Designing a minibinder against the Steinernema glaseri DUF3421 domain-containing protein

The target is the DUF3421 domain-containing protein of Steinernema glaseri, possibly one domain of it.

Target sequence: MPPPTKRKLAARANAQKAVAAKAAKREQSAVDAKKEQEEARKALADENRQLRERLEEQKKVEKQLRSSLKAAEKRVEKMTTIPELPSLGSGQTLCGKSKALVCHVHQFAKEHHGPDAVKWTSAMTGIGGNTLRGYVKKVETPVAGKEVFKLPPCSSAPKKSSR

Starting binder sequence: SEDAYFMESFLYELFNIGLSPEDFKKAILAMRKMIRSAHDSEFSIRISDNGNKIFIVSDEKSGKIKREIEFDKKDKSIKIR

Co-folded model of the target and the binder:
């Protein structure tokens, strides 16, 4: 076989460089693709861990809310179910301080029982419903410039007792 | 009046503390007696709350304690003296 010319050897050398450059580019692209896939796998694993942590936190909050709801339901049941207690008797007049305390019980009952507030307050205090309506009417429709109930003199502050 | 304001606070805690049915009845009866005693004598009703316990005390003008009601929020119980 005749020896290759100087021009033919240069052309072969250039062709070999082009093949090597293509092979190096393909190898670098494969390395980059593998790295990108590994980064994507890490990102998905992190997202899965974060989602599991959020789900666990949501389960804890849900359990606390369910417990709070059950407690609230028990409170409502207790407010609806007043134990039977004897009345205080008819015709007794309370002092102004006692009437004011009864009216505060009624105000509480309005917030929780609405139209049944007088019935509820009567059951709690033992005061007859008609008497109670009288106290409440005086508080809700005061005469201008007049105190609603004439309070007896309140006790002075209790003496400091070492006794 | 401060006594009336604290009575509303007492009722709120009464329903929120979670007392047994028997202690709940005792608390209502004690409240009734305190209301009636405010009519009949020279005494006052005081309410205090230390964050864990609520004390309701009725006193005579002489300084002699007549009744004390203690709610324990942690134990969900009542003591009447």
């Amino acid at each position: 076989m005749p020896p290759p010319t100087k021009r033919k050897l240069a052309a072969r050398a250039n062709a070999q460089k082009a093949v090597a450059a293509k092979a190096a580019k393909r190898e670098q692209s494969a390395v980059d693709a593998k790295k990108e896939q590994e980064e994507a796998r890490k990102a998905l694993a992190d997202e899965n861990r974060q989602l599991r942590e959020r789900l666990e936190e949501q389960k804890k909050v849900e359990k606390q809310l369910r417990s709070s709801l059950k407690a609230a339901e028990k409170r409502v049941e207790k407010m609806t179910t007043i134990p039977e207690l004897p009345s205080l008797g008819s015709g007794q007049t309370l002092c102004g301080k006692s009437k004011a305390l009864v009216c505060h019980v009624h105000q509480f009952a309005k917030e929780h029982h609405g139209p049944d507030a007088v019935k509820w307050t009567s059951a709690m205090t033992g005061i007859g419903g008609n008497t109670l309506r009288g106290y409440v009417k005086k508080v809700e429709t005061p005469v201008a410039g007049k105190e609603v109930f004439k309070l007896p003199p309140c006790s002075s502050a209790p003496k400091k007792s070492s006794r | 009046s401060e006594d009336a304001y604290f009575m509303e606070s007492f009722l709120y805690e009464l329903f929120n503390i979670g007392l047994s049915p028997e202690d709940f009845k005792k608390a209502i009866l004690a409240m009734r007696k305190m209301i009636r005693s405010a009519h009949d004598s020279e005494f006052s009703i005081r309410i205090s709350d230390n964050g864990n316990k609520i004390f309701i005390v009725s006193d005579e003008k002489s300084g002699k304690i007549k009744r004390e009601i203690e709610f324990d929020k942690k134990d969900k119980s009542i003591k009447i003296r």

Every structure and outcome here is a prediction, and none rests on a binding measurement.

Round 1 makes the binder edits E8K and R32K, and the modelled interface deteriorates sharply. Originally, E8 only grazes target F108, while R32 lies against target L85 and T125 and hydrogen bonds to the backbone of P86, A123 and M124. The variant cannot be placed reliably. Lysine may be unable to reproduce arginine's spread of hydrogen bonds, though E8K could also be responsible.

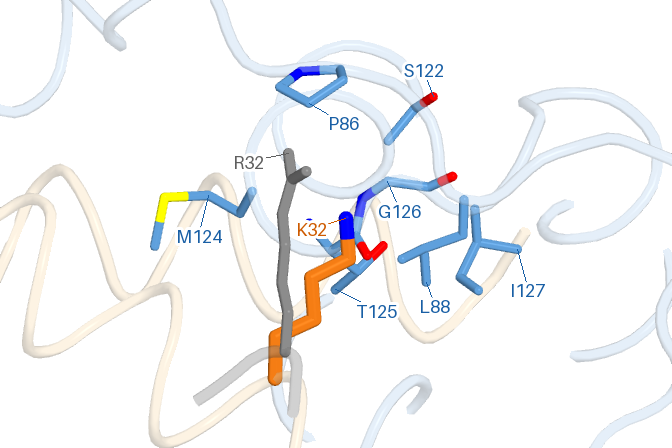
R32K overlaid on the earlier pose near target P86, M124 and T125, with the old side chain gray, the new one orange and target residues blue. Dashes in these pictures mark polar contacts in a single prediction; the text counts only contacts that most of the models share.

Round 2 tries E8H and S41I, giving a better predicted binder, and both edits are carried forward. In helix 1, H8 rests against target H104 and Q107, a surface that may suit its flat, polar ring. In strand 1, where serine made no lasting contact, I41 forms a backbone hydrogen bond with target K97. The binder shifts, and its F43 settles against target K97 and L101. Neither edit can be credited alone.

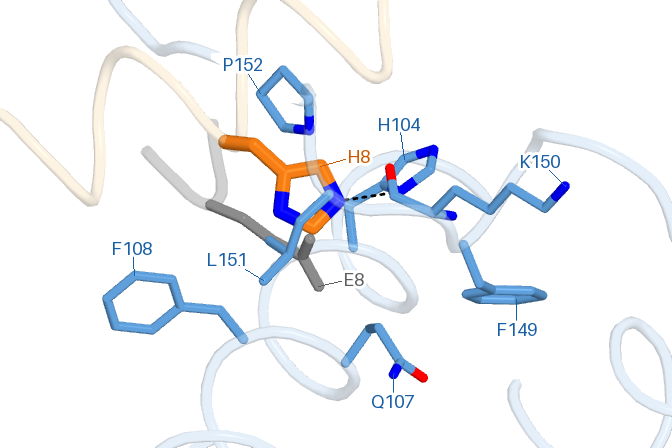
E8H beside target H104, Q107 and F108.

Round 3 combines F15E and R36L, and predicted binding is far poorer. In the best design so far, F15 sits among target K78, M79, F108, W120 and M124, and R36 in helix 2 touches target L88. Trading an aromatic ring for a charge in largely hydrophobic surroundings could be costly, but the variant has no dependable pose to check this against.

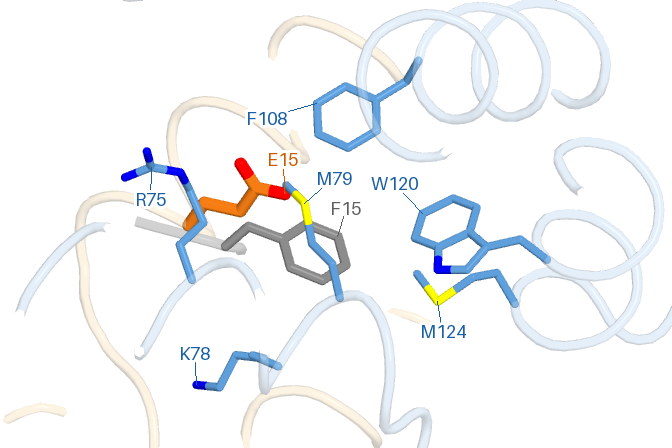
F15E overlaid on the earlier pose among target M79, F108, W120 and M124.

With L11I, L14I, R32Y and F43I in round 4, the modelled interface deteriorates greatly. I11 still meets target V105 and F108, but I14 loses a faint contact with K78 and M124, and I43 leaves K97 and L101. Y32 keeps the hydrogen bond to the target's P86 backbone and loses those to A123 and M124. As the binder shifts, its F24, K25 and I28 give up contacts with target P83 or L85. Loosening of helix 2 is one plausible cause.

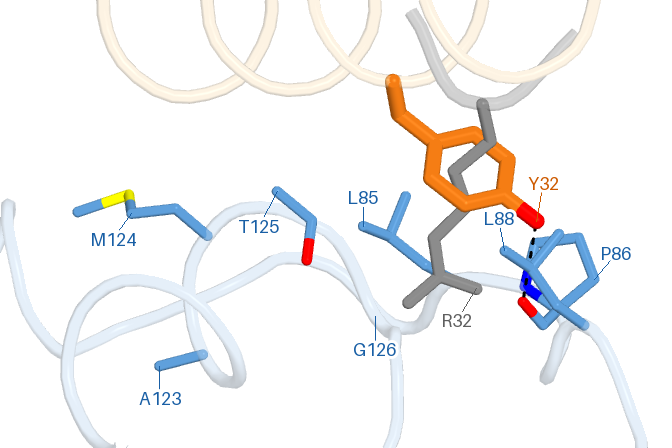
R32Y near target L85, P86, A123 and M124.

Round 5 brings F15E and R36L together with I47T and I78V. The modelled interface improves, and all four edits are kept. E15 gives up most of phenylalanine's packing, but stays against target F108 and hydrogen bonds to H113. L36 touches target Q92 as well as L88, and binder R32 adds a hydrogen bond to the target's T125 backbone. Positions 47 and 78, in the binder's strands, have no lasting target contact before or after, so the contacts do not explain the reversal from round 3. An effect on the binder's own fold is possible.

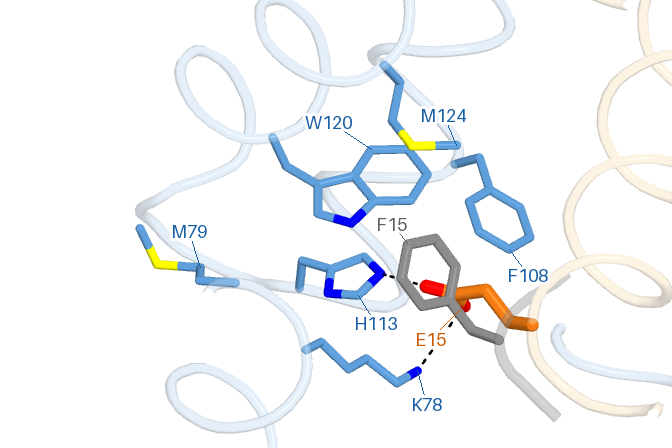
F15E near target F108, H113 and W120.

E2S and F24K, in round 6, leave predicted binding about the same. Position 2 stays clear of the target. K24 preserves phenylalanine's contact with target P83, presumably through its hydrocarbon stem, and adds a hydrogen bond to the T81 backbone. The ring seems dispensable here, but neither edit is kept.

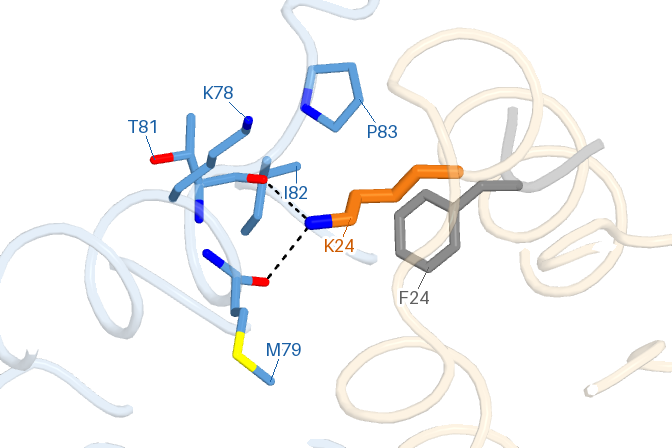
F24K beside target T81 and P83.

Round 7 introduces M7H, E13Y, E15I and L29E, yielding a much poorer predicted binder with no trustworthy pose. Beforehand, M7 lies on target L101, H104 and V105, L29 lies on L85, and E15 bonds to H113, while E13 makes no lasting contact. Polar groups on hydrophobic patches and the loss of a hydrogen bonding side chain are all plausible causes.

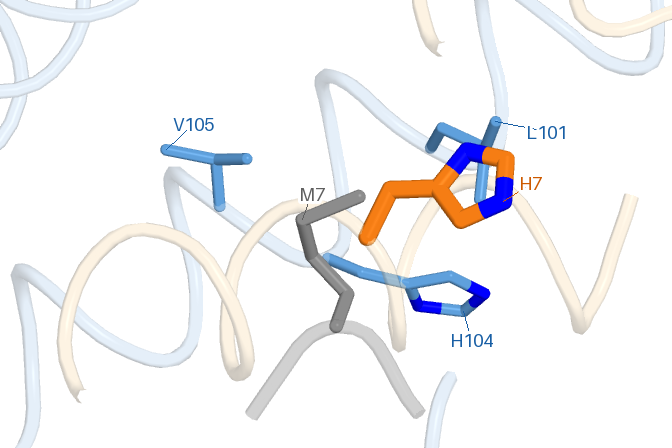
M7H overlaid on the earlier pose near target L101, H104 and V105.

Round 8 tests E60K and R67M, and the modelled interface holds level. Neither original residue engages the target, nor does M67. K60, in a binder loop, brings a positive charge near target K97, without an evident net penalty. The best design so far stands.

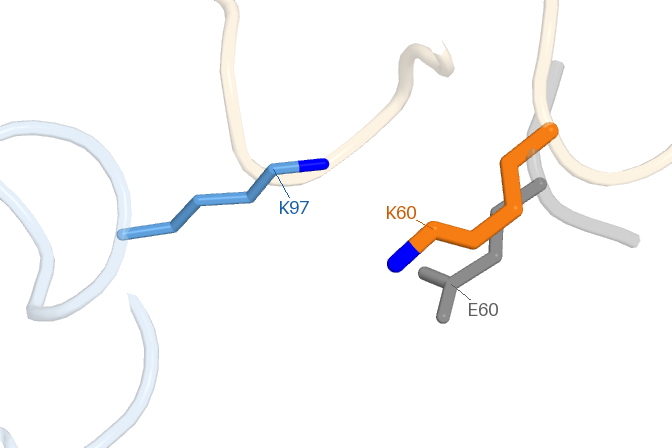
E60K near target K97.

After E15M and R32Y in round 9, the modelled interface deteriorates. M15 trades target F108 and the H113 hydrogen bond for packing against K78 and W120. Y32 again retains only the P86 backbone bond, losing those to A123, M124 and T125, and binder K25 leaves target L85 as the pose moves. Tyrosine's hydroxyl probably cannot bridge these stretches of backbone as arginine does, although E15M may share the blame.

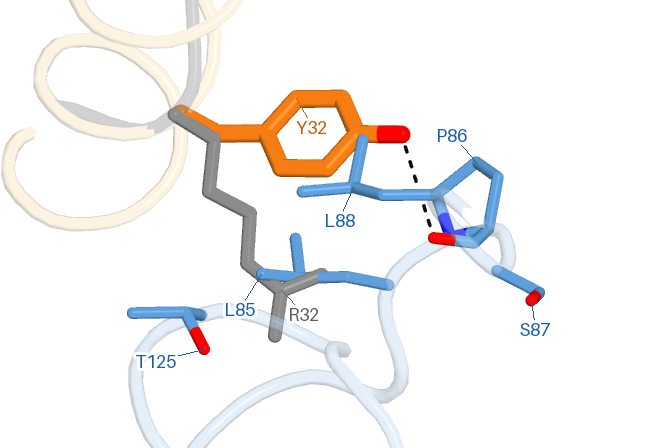
R32Y near target P86, L88 and T125, with the old binder overlaid on the new pose.

Round 10 pairs Y5V with F43L, with no appreciable change in predicted binding, and neither is kept. V5 loses tyrosine's contact with target P158, while L43 holds L101 but releases K97. Both lost contacts appear expendable, perhaps helped by a new backbone hydrogen bond between binder A38 and target K97.

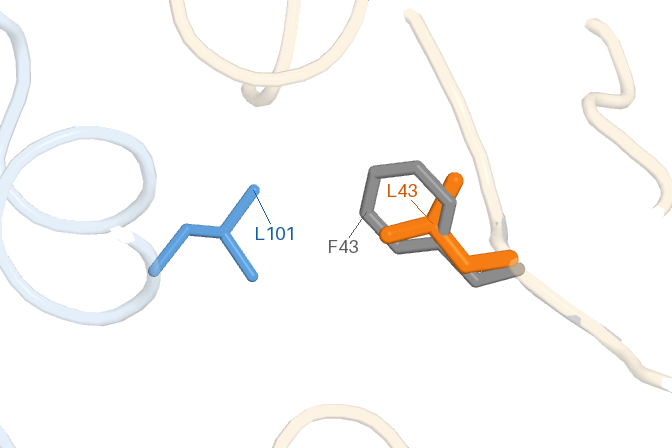
F43L beside target L101, with the old binder overlaid on the new pose.

Round 11 applies I28V, L29F, F43L and G51A, and the modelled interface is much as before. The shorter V28 keeps target M124 but no longer reaches L85, while the larger F29 covers L85 and P86, possibly compensating. L43 again touches only target L101, and position 51 remains out of contact. The edits are set aside.

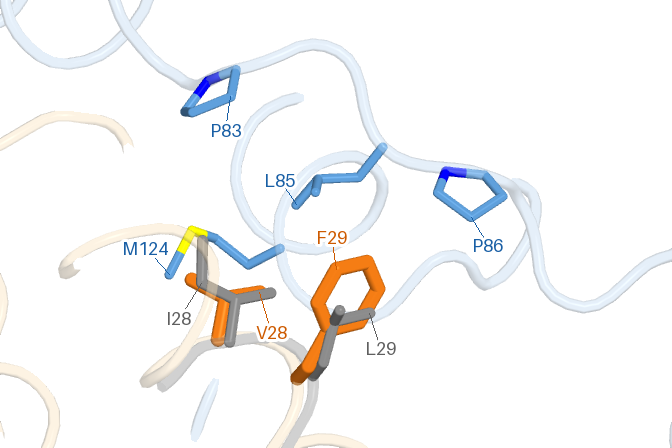
I28V and L29F near target L85, P86 and M124.

E15Q and R67M make up round 12, producing a comparable predicted binder that is not adopted. Q15 retains both the packing on target F108 and the hydrogen bond to H113, suggesting that this contact needs no negative charge. Position 67 still makes no contact, and a shift in pose takes binder F43 off target K97.

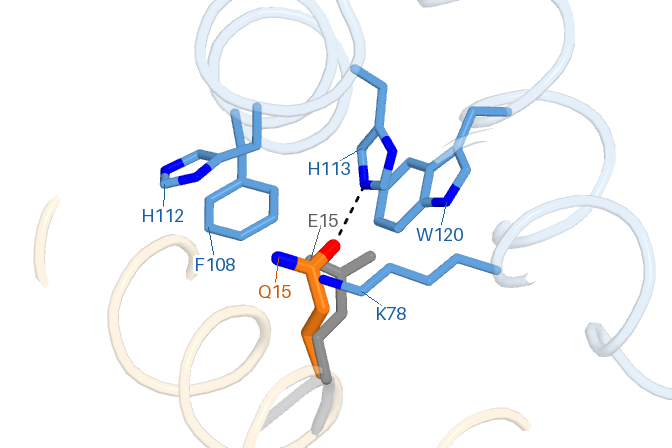
E15Q beside target F108 and H113, with the old binder overlaid on the new pose.

In round 13, I28T and H39T leave the modelled interface essentially unchanged and are dropped. T28, branched like isoleucine, still meets target L85 and M124. In the loop after helix 2, T39 only brushes target C95 and C154, where histidine rested against C95, so that packing seems to matter little.

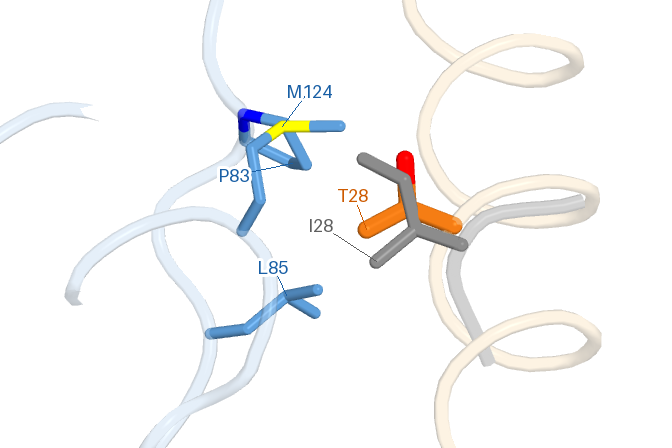
I28T near target L85 and M124.

Round 14 makes M31V, I35Y, E42Q and F43Y, and the result is a far poorer predicted binder. V31 loses target M124, Q42 loses a marginal contact with K97, and Y43 keeps K97 and L101. Y35 retains isoleucine's contacts with target S98 and L101, extends to V102, T125 and I127, and hydrogen bonds to the T125 backbone. The pose shifts, and binder D3 forms a salt bridge with target K97. These gains do not explain the decline, which may reflect crowding at position 35 or a gap at 31.

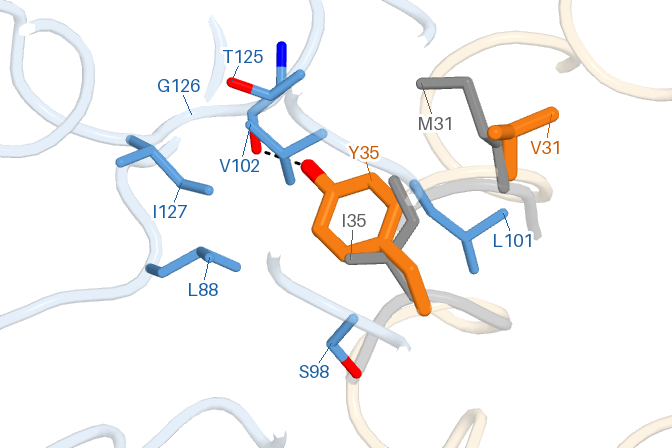
I35Y and M31V near target S98, L101, V102 and T125.

Round 15 tries Y12W and L36F, and predicted binding stays about level. W12 moves from target S156 to F108 and H112. F36 keeps target L88 and exchanges Q92 for L94 and I127. Meanwhile, binder I35 loses its packing on target S98 and binder H39 leaves C95, perhaps offsetting what the larger rings add. Neither edit is retained.

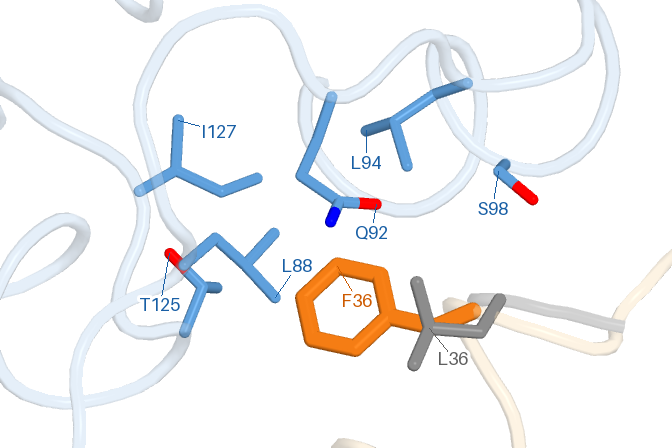
L36F near target L88, L94 and I127.

The best design overall comes from round 5. It carries E8H, S41I, F15E, R36L, I47T and I78V, has a confidently modelled interface, and is a far better predicted binder than the starting design.

Final binder sequence: SEDAYFMHSFLYELENIGLSPEDFKKAILAMRKMILSAHDIEFSIRTSDNGNKIFIVSDEKSGKIKREIEFDKKDKSVKIR

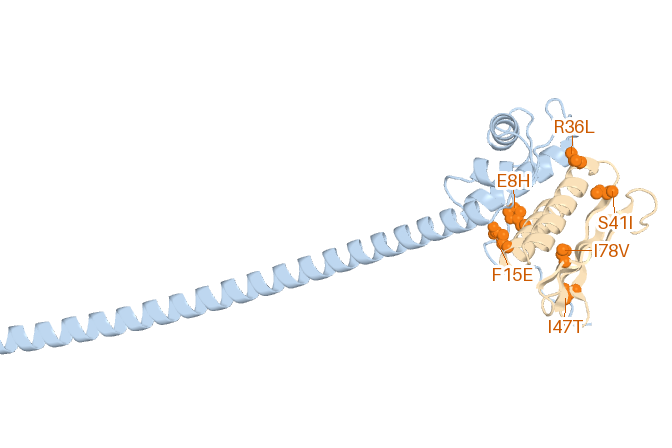
The final complex, with the target pale blue, the binder pale orange and side chains that differ from the start as orange spheres.

For this target, the predictions favor a mostly hydrophobic face with well-placed hydrogen bonds. On binder helix 1, that means nonpolar M7 and L11 against the target helix bearing L101, V105 and F108, histidine at 8 beside H104 and Q107, and glutamate or glutamine at 15 to reach H113. The benefit of the E15 and L36 pair appears only alongside I47T and I78V.

On helix 2, the predictions favor arginine at 32, bonded to the target backbone at P86 and A123 to T125, although it is never replaced in isolation. Around it, binder positions 28, 29, 31, 35 and 36 supply largely nonpolar packing against target L85, M124, L101 and L88. In strand 1, I41 makes a backbone bond with target K97, and phenylalanine or leucine at 43 covers L101.

Binder positions 5, 12, 24, 28, 36 and 39 tolerate the substitutions tried, at least in some combinations. The models argue against replacing R32, and more tentatively against polar residues at 7 and 29, isoleucine at 43, and shrinking 31 while enlarging 35. Extra contacts alone do not make a better predicted binder.